# Reading a minibinder's interface with a glycosyltransferase

The target is a glycosyltransferase from Akkermansia sp., possibly a single domain of it.

Target sequence: MTPQRVLMVFTIMNRGGAETMVMNYYRHIDRRRLQFDFLVHRETPGIYEEEIRELGGRIYRLPPITLSGLAAYRREVARFFDEHPEYRLVHGHCSELGYWVYREAAARNIPFIAAHAHSSPLGMDKNSLFRFLLKHLMRPYLTHRFTCNELCGRWLFGRKGLKDAVVVRNAIDAGKFSY

Starting minibinder: ERRELERELERSKFLFLRWLAIMVAAAYDTPEAIELAIDILRRLIREGVPDEEEEEELRRLIARLERKLRRR

Co-folded model of the target and the binder:
Amino acid sequence: MTPQRVLMVFTIMNRGGAETMVMNYYRHIDRRRLQFDFLVHRETPGIYEEEIRELGGRIYRLPPITLSGLAAYRREVARFFDEHPEYRLVHGHCSELGYWVYREAAARNIPFIAAHAHSSPLGMDKNSLFRFLLKHLMRPYLTHRFTCNELCGRWLFGRKGLKDAVVVRNAIDAGKFSY
Amino acid sequence: ERRELERELERSKFLFLRWLAIMVAAAYDTPEAIELAIDILRRLIREGVPDEEEEEELRRLIARLERKLRRR
Repeated sequence: MTPQRVLMVFTIMNRGGAETMVMNYYRHIDRRRLQFDFLVHRETPGIYEEEIRELGGRIYRLPPITLSGLAAYRREVARFFDEHPEYRLVHGHCSELGYWVYREAAARNIPFIAAHAHSSPLGMDKNSLFRFLLKHLMRPYLTHRFTCNELCGRWLFGRKGLKDAVVVRNAIDAGKFSY
Repeated sequence: ERRELERELERSKFLFLRWLAIMVAAAYDTPEAIELAIDILRRLIREGVPDEEEEEELRRLIARLERKLRRR
């Protein structure tokens, strides 16, 4: 029996809120029938990677996304999907940085490309324009939109996109549990 | 309080697994994927749903998936 596989896209699988929540669910599911595989963007292994392998999950590495390395990164994402045609559900947890993954998945007619908003930016830095551009560029490729609250969803998807998003209220409300 | 945090974490698990089941059934659209989704939803009911309205919704989803499975 071959398990169904869902591709989870993260920057790194460390002890963040989104990462920990996904790991809690991964421990809970029947992994003989449903597997989570992880596409990550750091050479340094995250704290959860050993456990992921023990649970039967696959871990794939892409390079960090940089302005100088965009062309190489795009080729690596394209190669990934060409080598792995088995994924029909892609679930991104890395905000606007998922743009290239969503674009390449859409180009290959992957039927479910979901983004899940977990945070919003707190200020401006030298990369703010780049991130602003990416969040707008990614939106047409999404088939599904999920968010933990209206603020995060509004940032990632905009006002129009938020109307189409499923608000999964208070999966973990950061304001309620930040105390 | 600690009990309130635990309830919020259980609700998070419930919501995540619910749409994971819906998405898996839709994405793969095979008898095996539909059966898996039904089993996930049944397990959510056994483990406890937040309220009667949500349990009713899960039962309607299961019924819809069971009808889809029978047509195959």

All structures and binding outcomes here are predictions from a modeled interface, not measurements.

## The middle of helix 1

What happens with histidine in place of the binder's Ala27 and leucine in place of Ile40? Ala27 lies against target Arg88 and Phe112, its backbone hydrogen-bonding to Arg88, while Ile40 grazes target Leu34.

The mutant badly underperforms the starting design in silico and yields no reliable bound structure. Histidine may be too bulky here, but neither substitution is tested alone.

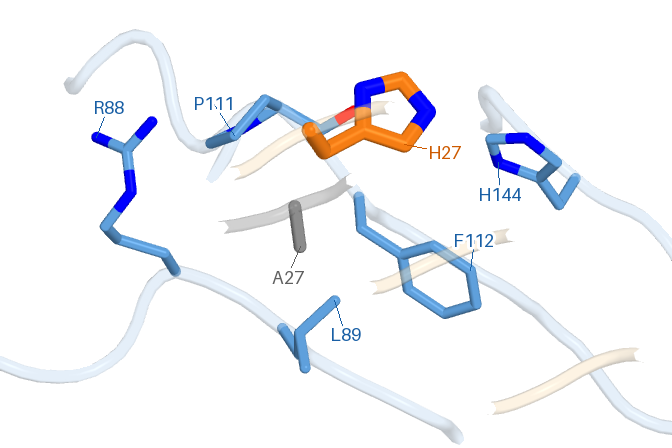
Histidine in place of Ala27, with the old side chain gray, the new one orange, and target residues including Arg88 and Phe112 blue. Here and below, any dashes link polar atoms that lie close in one sampled model; a bond that most other predictions lack is treated as absent in the text.

How does tryptophan fare in place of Leu20, which nestles against target Leu34 and Phe36?

It is predicted to weaken binding severely. The binder cannot be placed with confidence, probably because the large ring overfills a hydrophobic site suited to leucine.

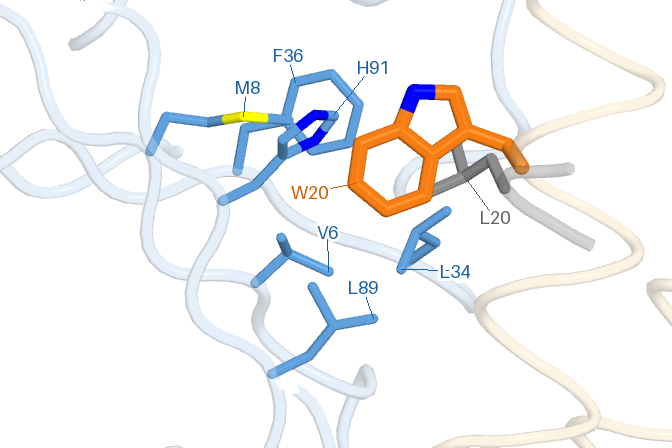
Tryptophan in place of Leu20, near target Leu34 and Phe36.

What about tryptophan in place of Tyr28? The tyrosine rests on target Gln4 and Arg88 and hydrogen-bonds to the target backbone at Arg5 and Arg88.

This mutant is a better predicted binder and becomes the best design so far. Trp28 hydrogen-bonds to Gln4 and lies across Gln4, Arg5 and Arg88, a surface its broader ring may cover better. Binder Val24 gains contact with target Leu34, while binder Ala27 loses its packing against Arg88.

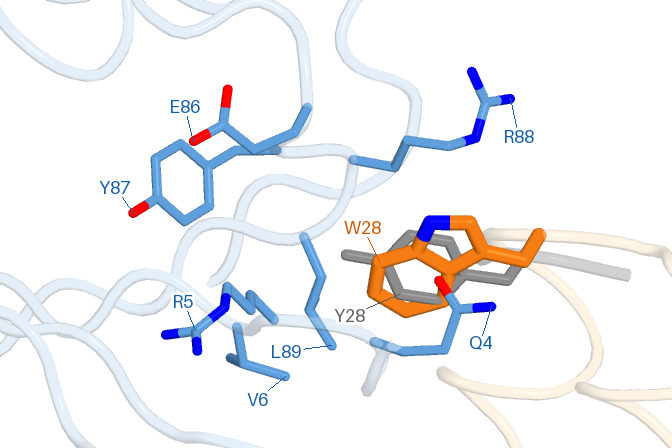
Tryptophan in place of Tyr28, near target Gln4, Arg5 and Arg88.

## Around target His28, Arg33 and Ala171

What follows from arginine in place of Lys13 and lysine in place of Glu35? Lys13 leans on target Tyr25, and Glu35 brushes target Arg33.

The pair is predicted to diminish binding. Both positions keep those contacts, but binder Leu17 and Arg43 no longer sit against target His28, suggesting a disturbance there.

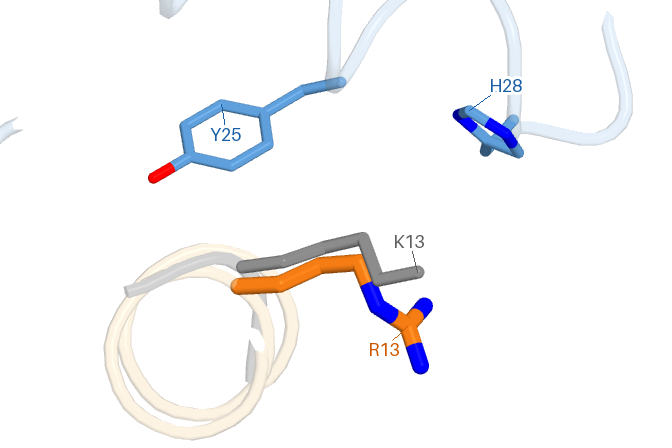
Arginine in place of Lys13, near target Tyr25 and His28.

And arginine in place of Lys13 alone, starting from the same contact with target Tyr25?

This is a far poorer predicted binder than the best design so far. Arg13 retains Tyr25, and the same His28 packing disappears, perhaps displaced by the larger side chain. Lys35 apparently softened the loss, though the contacts do not show how.

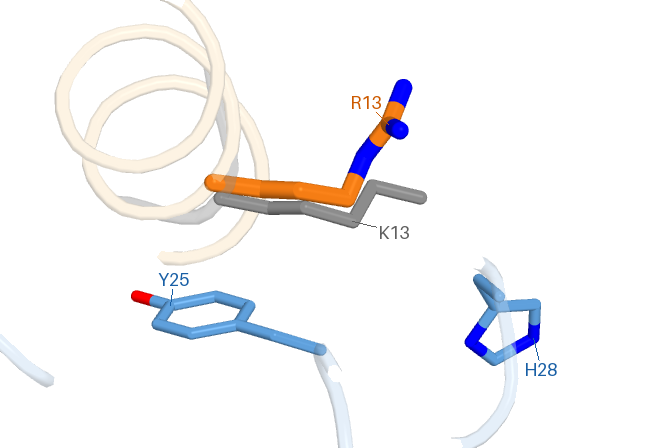
Arginine in place of Lys13, beside target Tyr25 and His28.

What does glutamate do in place of Leu9, which touches target Ala171?

It is predicted to weaken binding. Glu9 still reaches Ala171, but a carboxylate probably pays a price for shedding water beside a nonpolar methyl group.

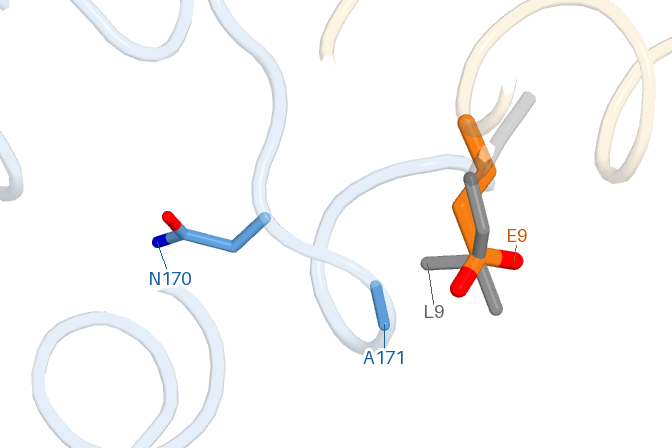
Glutamate in place of Leu9, near target Asn170 and Ala171.

How does arginine compare in place of Glu47, a helix 2 residue hydrogen-bonded to target His28?

The mutant underperforms by a wide margin in silico. Arg47 finds no lasting partner, binder Arg43 loses its hydrogen bond to the His28 backbone, and binder Leu17 and Val24 leave target His28 and Leu34, respectively. The reversed charge may repel Arg43, one turn away.

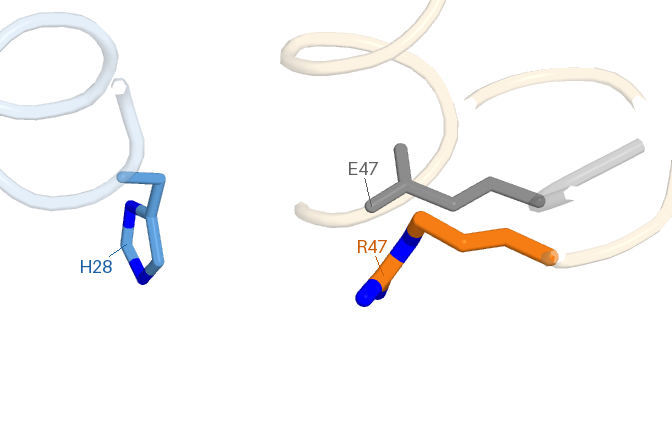
Arginine in place of Glu47, with target His28.

What comes of proline in place of Glu4 and serine in place of Glu35? Glu4 has no stable target contact, and Glu35 only skims target Arg33.

Together they are predicted to boost binding, and both join Trp28 in the best design so far. Pro4 meets target Ser178, and Ser35 hydrogen-bonds to Arg33. Either could help, and proline is often tolerated at the start of a helix.

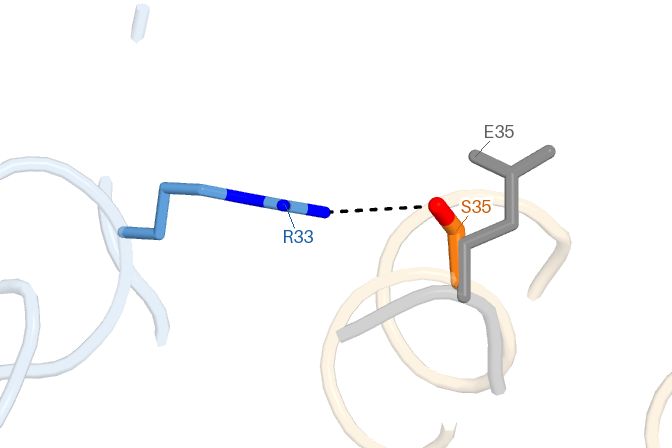
Serine in place of Glu35, with target Arg33.

On this background, how does glutamate fare in place of Leu9, now against target Asn170, Ala171 and Ala174?

The mutant is a poorer predicted binder. Glu9 merely grazes target Ala171 and Ile172, and the lost packing seems to outweigh a new contact between binder Phe16 and target Val168.

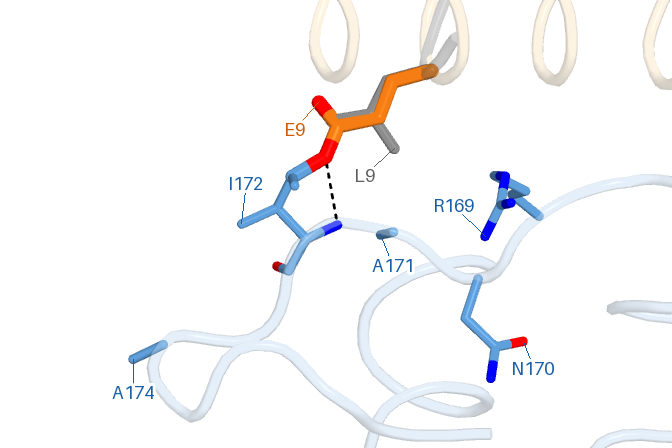
Glutamate in place of Leu9, near target Asn170, Ala171 and Ala174.

## The target's strands around Phe146

What is the effect of histidine in place of Trp19 and glycine in place of Pro50? Trp19 lies on target His144 and Phe146, while Pro50 sits in a loop without steady target contact.

This mutant outperforms the best design so far in silico and replaces it. His19 touches target Phe146 and Val166, and Gly50 remains unengaged. Binder Phe16 gains target His116 and Phe146, binder Lys13 hydrogen-bonds to target His28, and binder Leu15 loses Val166. A smaller ring may let helix 1 settle, or a more flexible loop may help.

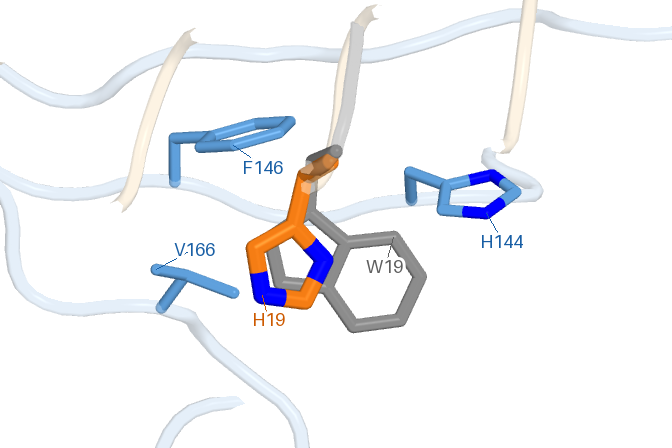
Histidine in place of Trp19, near target His144, Phe146 and Val166.

## The N-terminal half of helix 1

With Lys13 now touching target Tyr25 and His28 and hydrogen-bonding to the latter, what does arginine do in its place?

It is predicted to diminish binding. Arg13 touches both residues but lacks the hydrogen bond. Binder Arg43 loses its His28 packing, Glu47 its bond to His28, and Phe16 its contact with target His116. Lysine seems to fit this network more readily.

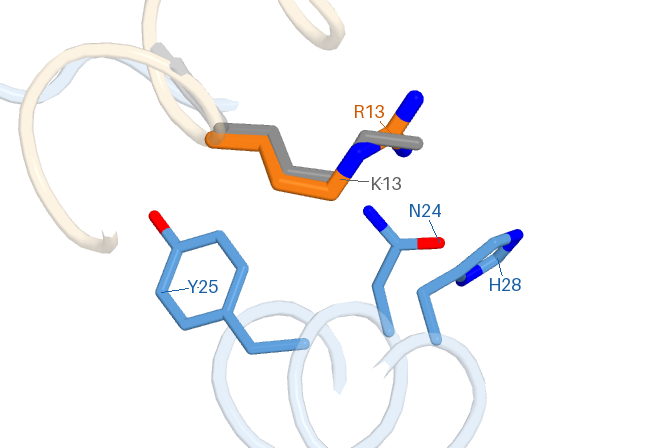
Arginine in place of Lys13, near target Asn24, Tyr25 and His28.

What about alanine in place of Glu8, which rests on target Ala174?

Predicted binding is essentially unchanged, and Glu8 stays. Ala8 scarcely reaches Ala174, suggesting that this contact contributes little.

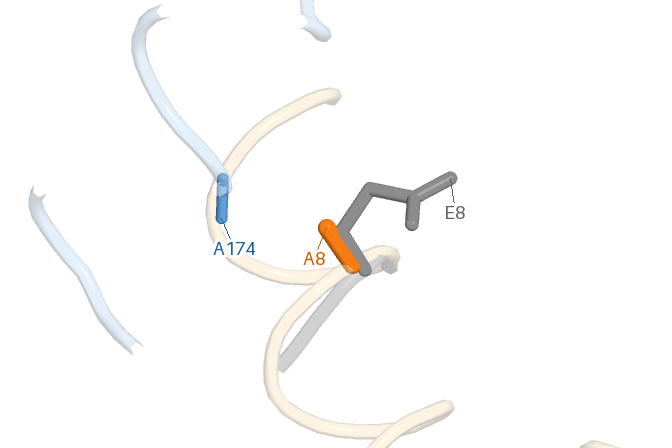
Alanine in place of Glu8, with target Ala174.

What if threonine in place of Arg3 accompanies alanine in place of Glu8? Arg3 is a loop residue with no lasting target contact, and Glu8 touches target Ala174.

The pair is predicted to weaken binding sharply. Thr3 finds no partner, Ala8 brushes Ala174, and binder Phe16 loses target His116. Since Ala8 alone is neutral, Thr3 or the combination seems responsible, for reasons the contacts leave unclear.

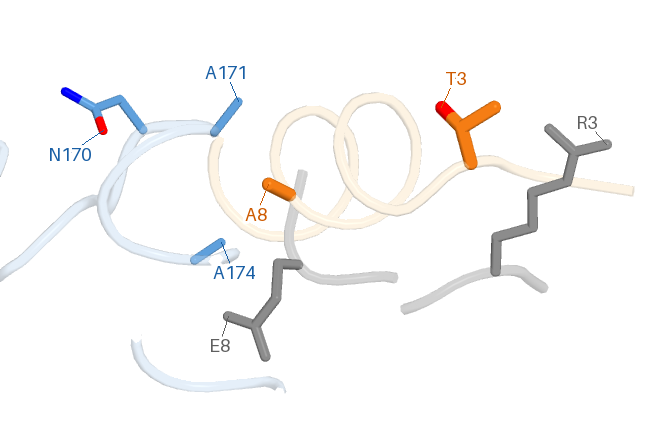
Alanine in place of Glu8 and threonine in place of Arg3, with target Asn170, Ala171 and Ala174.

How does the design carrying His19 respond to glutamate in place of Leu9, which contacts target Asn170 and Ala171?

It becomes a much poorer predicted binder. Glu9 keeps only Ala171, binder Lys13 and Ser35 lose their hydrogen bonds to the target, and binder Phe16 leaves target Phe146. A poorly accommodated charge may shift the whole binder.

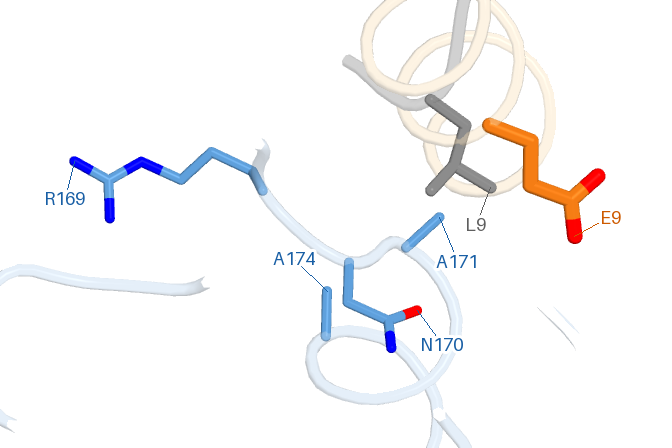
Glutamate in place of Leu9, beside target Asn170 and Ala171.

What results from alanine in place of Glu8 with arginine in place of Lys13? Glu8 touches target Ala174, while Lys13 lies against target Tyr25 and hydrogen-bonds to His28.

The mutant roughly matches the best design so far in silico and is not adopted. Ala8 meets target Ala171, and Arg13 keeps Tyr25 while hydrogen-bonding to target Asn24 and His28. Binder Ser12 switches its hydrogen bond from the target's Arg169 backbone to Tyr25, and binder Leu17 gains packing while Leu20 and Met23 lose some. Ala8 may permit a shift that accommodates arginine.

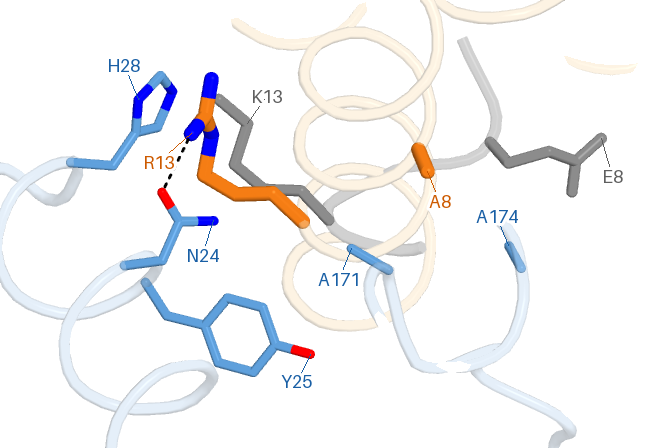
Arginine in place of Lys13 and alanine in place of Glu8, with target Asn24, Tyr25, His28 and Ala171.

How does glutamate in place of Leu9 combine with glycine in place of Ala26, farther along the helix? Leu9 contacts target Asn170 and Ala171, and Ala26 contacts target Phe112.

The mutant underperforms in silico. Glu9 and Gly26 only skim Ala171 and Phe112, respectively, although binder Val24 gains target Leu34. Both substitutions remove nonpolar surface, so either could be responsible.

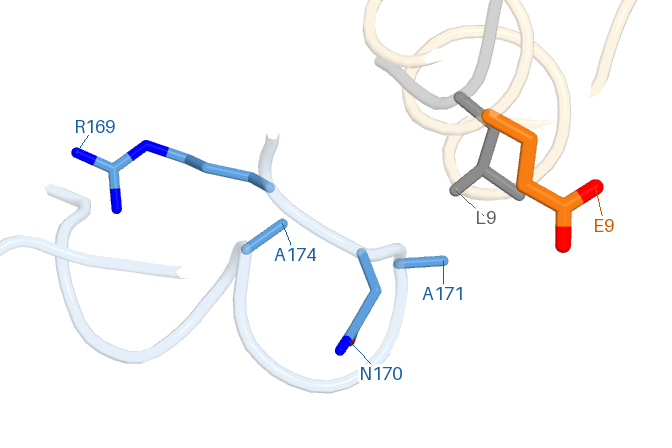
Glutamate in place of Leu9, with target Asn170 and Ala171.

What about glutamate in place of Leu9 with arginine in place of Lys13? Leu9 sits against target Asn170 and Ala171, and Lys13 against target Tyr25 and His28.

Binding is predicted to weaken. Arg13 hydrogen-bonds to target Asn24 and His28, but Glu9 retains only Ala171 and binder Phe16 loses target His116. The added polar contacts apparently cannot make up for losing leucine.

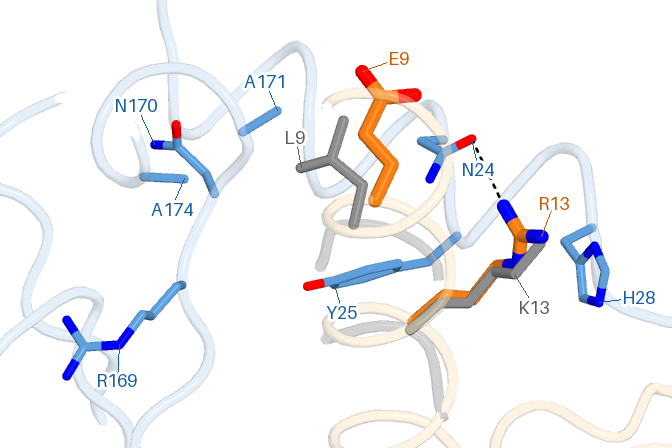
Arginine in place of Lys13 and glutamate in place of Leu9, with target Asn24, His28, Asn170 and Ala171.

## The whole interface

The best design overall carries proline in place of Glu4, histidine in place of Trp19, tryptophan in place of Tyr28, serine in place of Glu35 and glycine in place of Pro50. It is a far better predicted binder than the start, with a confidently modeled interface.

Its sequence: ERRPLERELERSKFLFLRHLAIMVAAAWDTPEAISLAIDILRRLIREGVGDEEEEEELRRLIARLERKLRRR

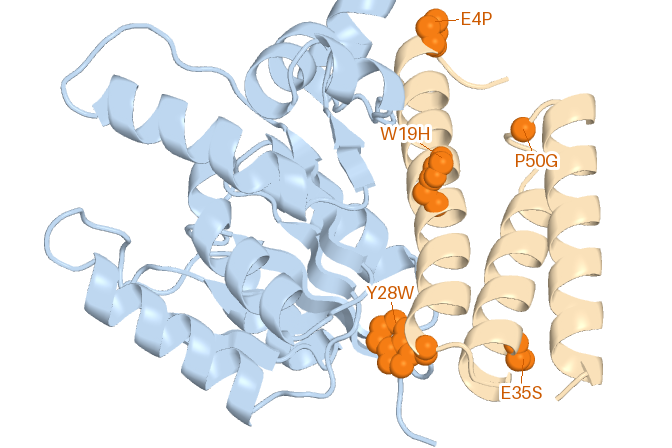
The whole complex, with the target pale blue, the binder pale orange and side chains that differ from the start as orange spheres.

The predictions favor a largely nonpolar face on binder helix 1: Leu9 against target Asn170 and Ala171, Phe16 among target Tyr25, His91, His116 and Phe146, Leu20 against target Leu34 and Phe36, and Met23, Ala26 and Ala27 around target Phe112. They prefer a broad tryptophan ring at binder position 28. His19 and Ser35 are favored too, though each is tested only with a partner, Gly50 and Pro4 respectively.

Among polar contacts, they favor binder Lys13, Arg43 and Glu47 around target His28, with binder Ser35 and Asp39 engaging target Arg33. They disfavor glutamate at binder position 9, tryptophan at 20 and arginine at 47, as well as His27 with Leu40 and Thr3 with Ala8. Arginine at 13 at best breaks even, and only alongside Ala8.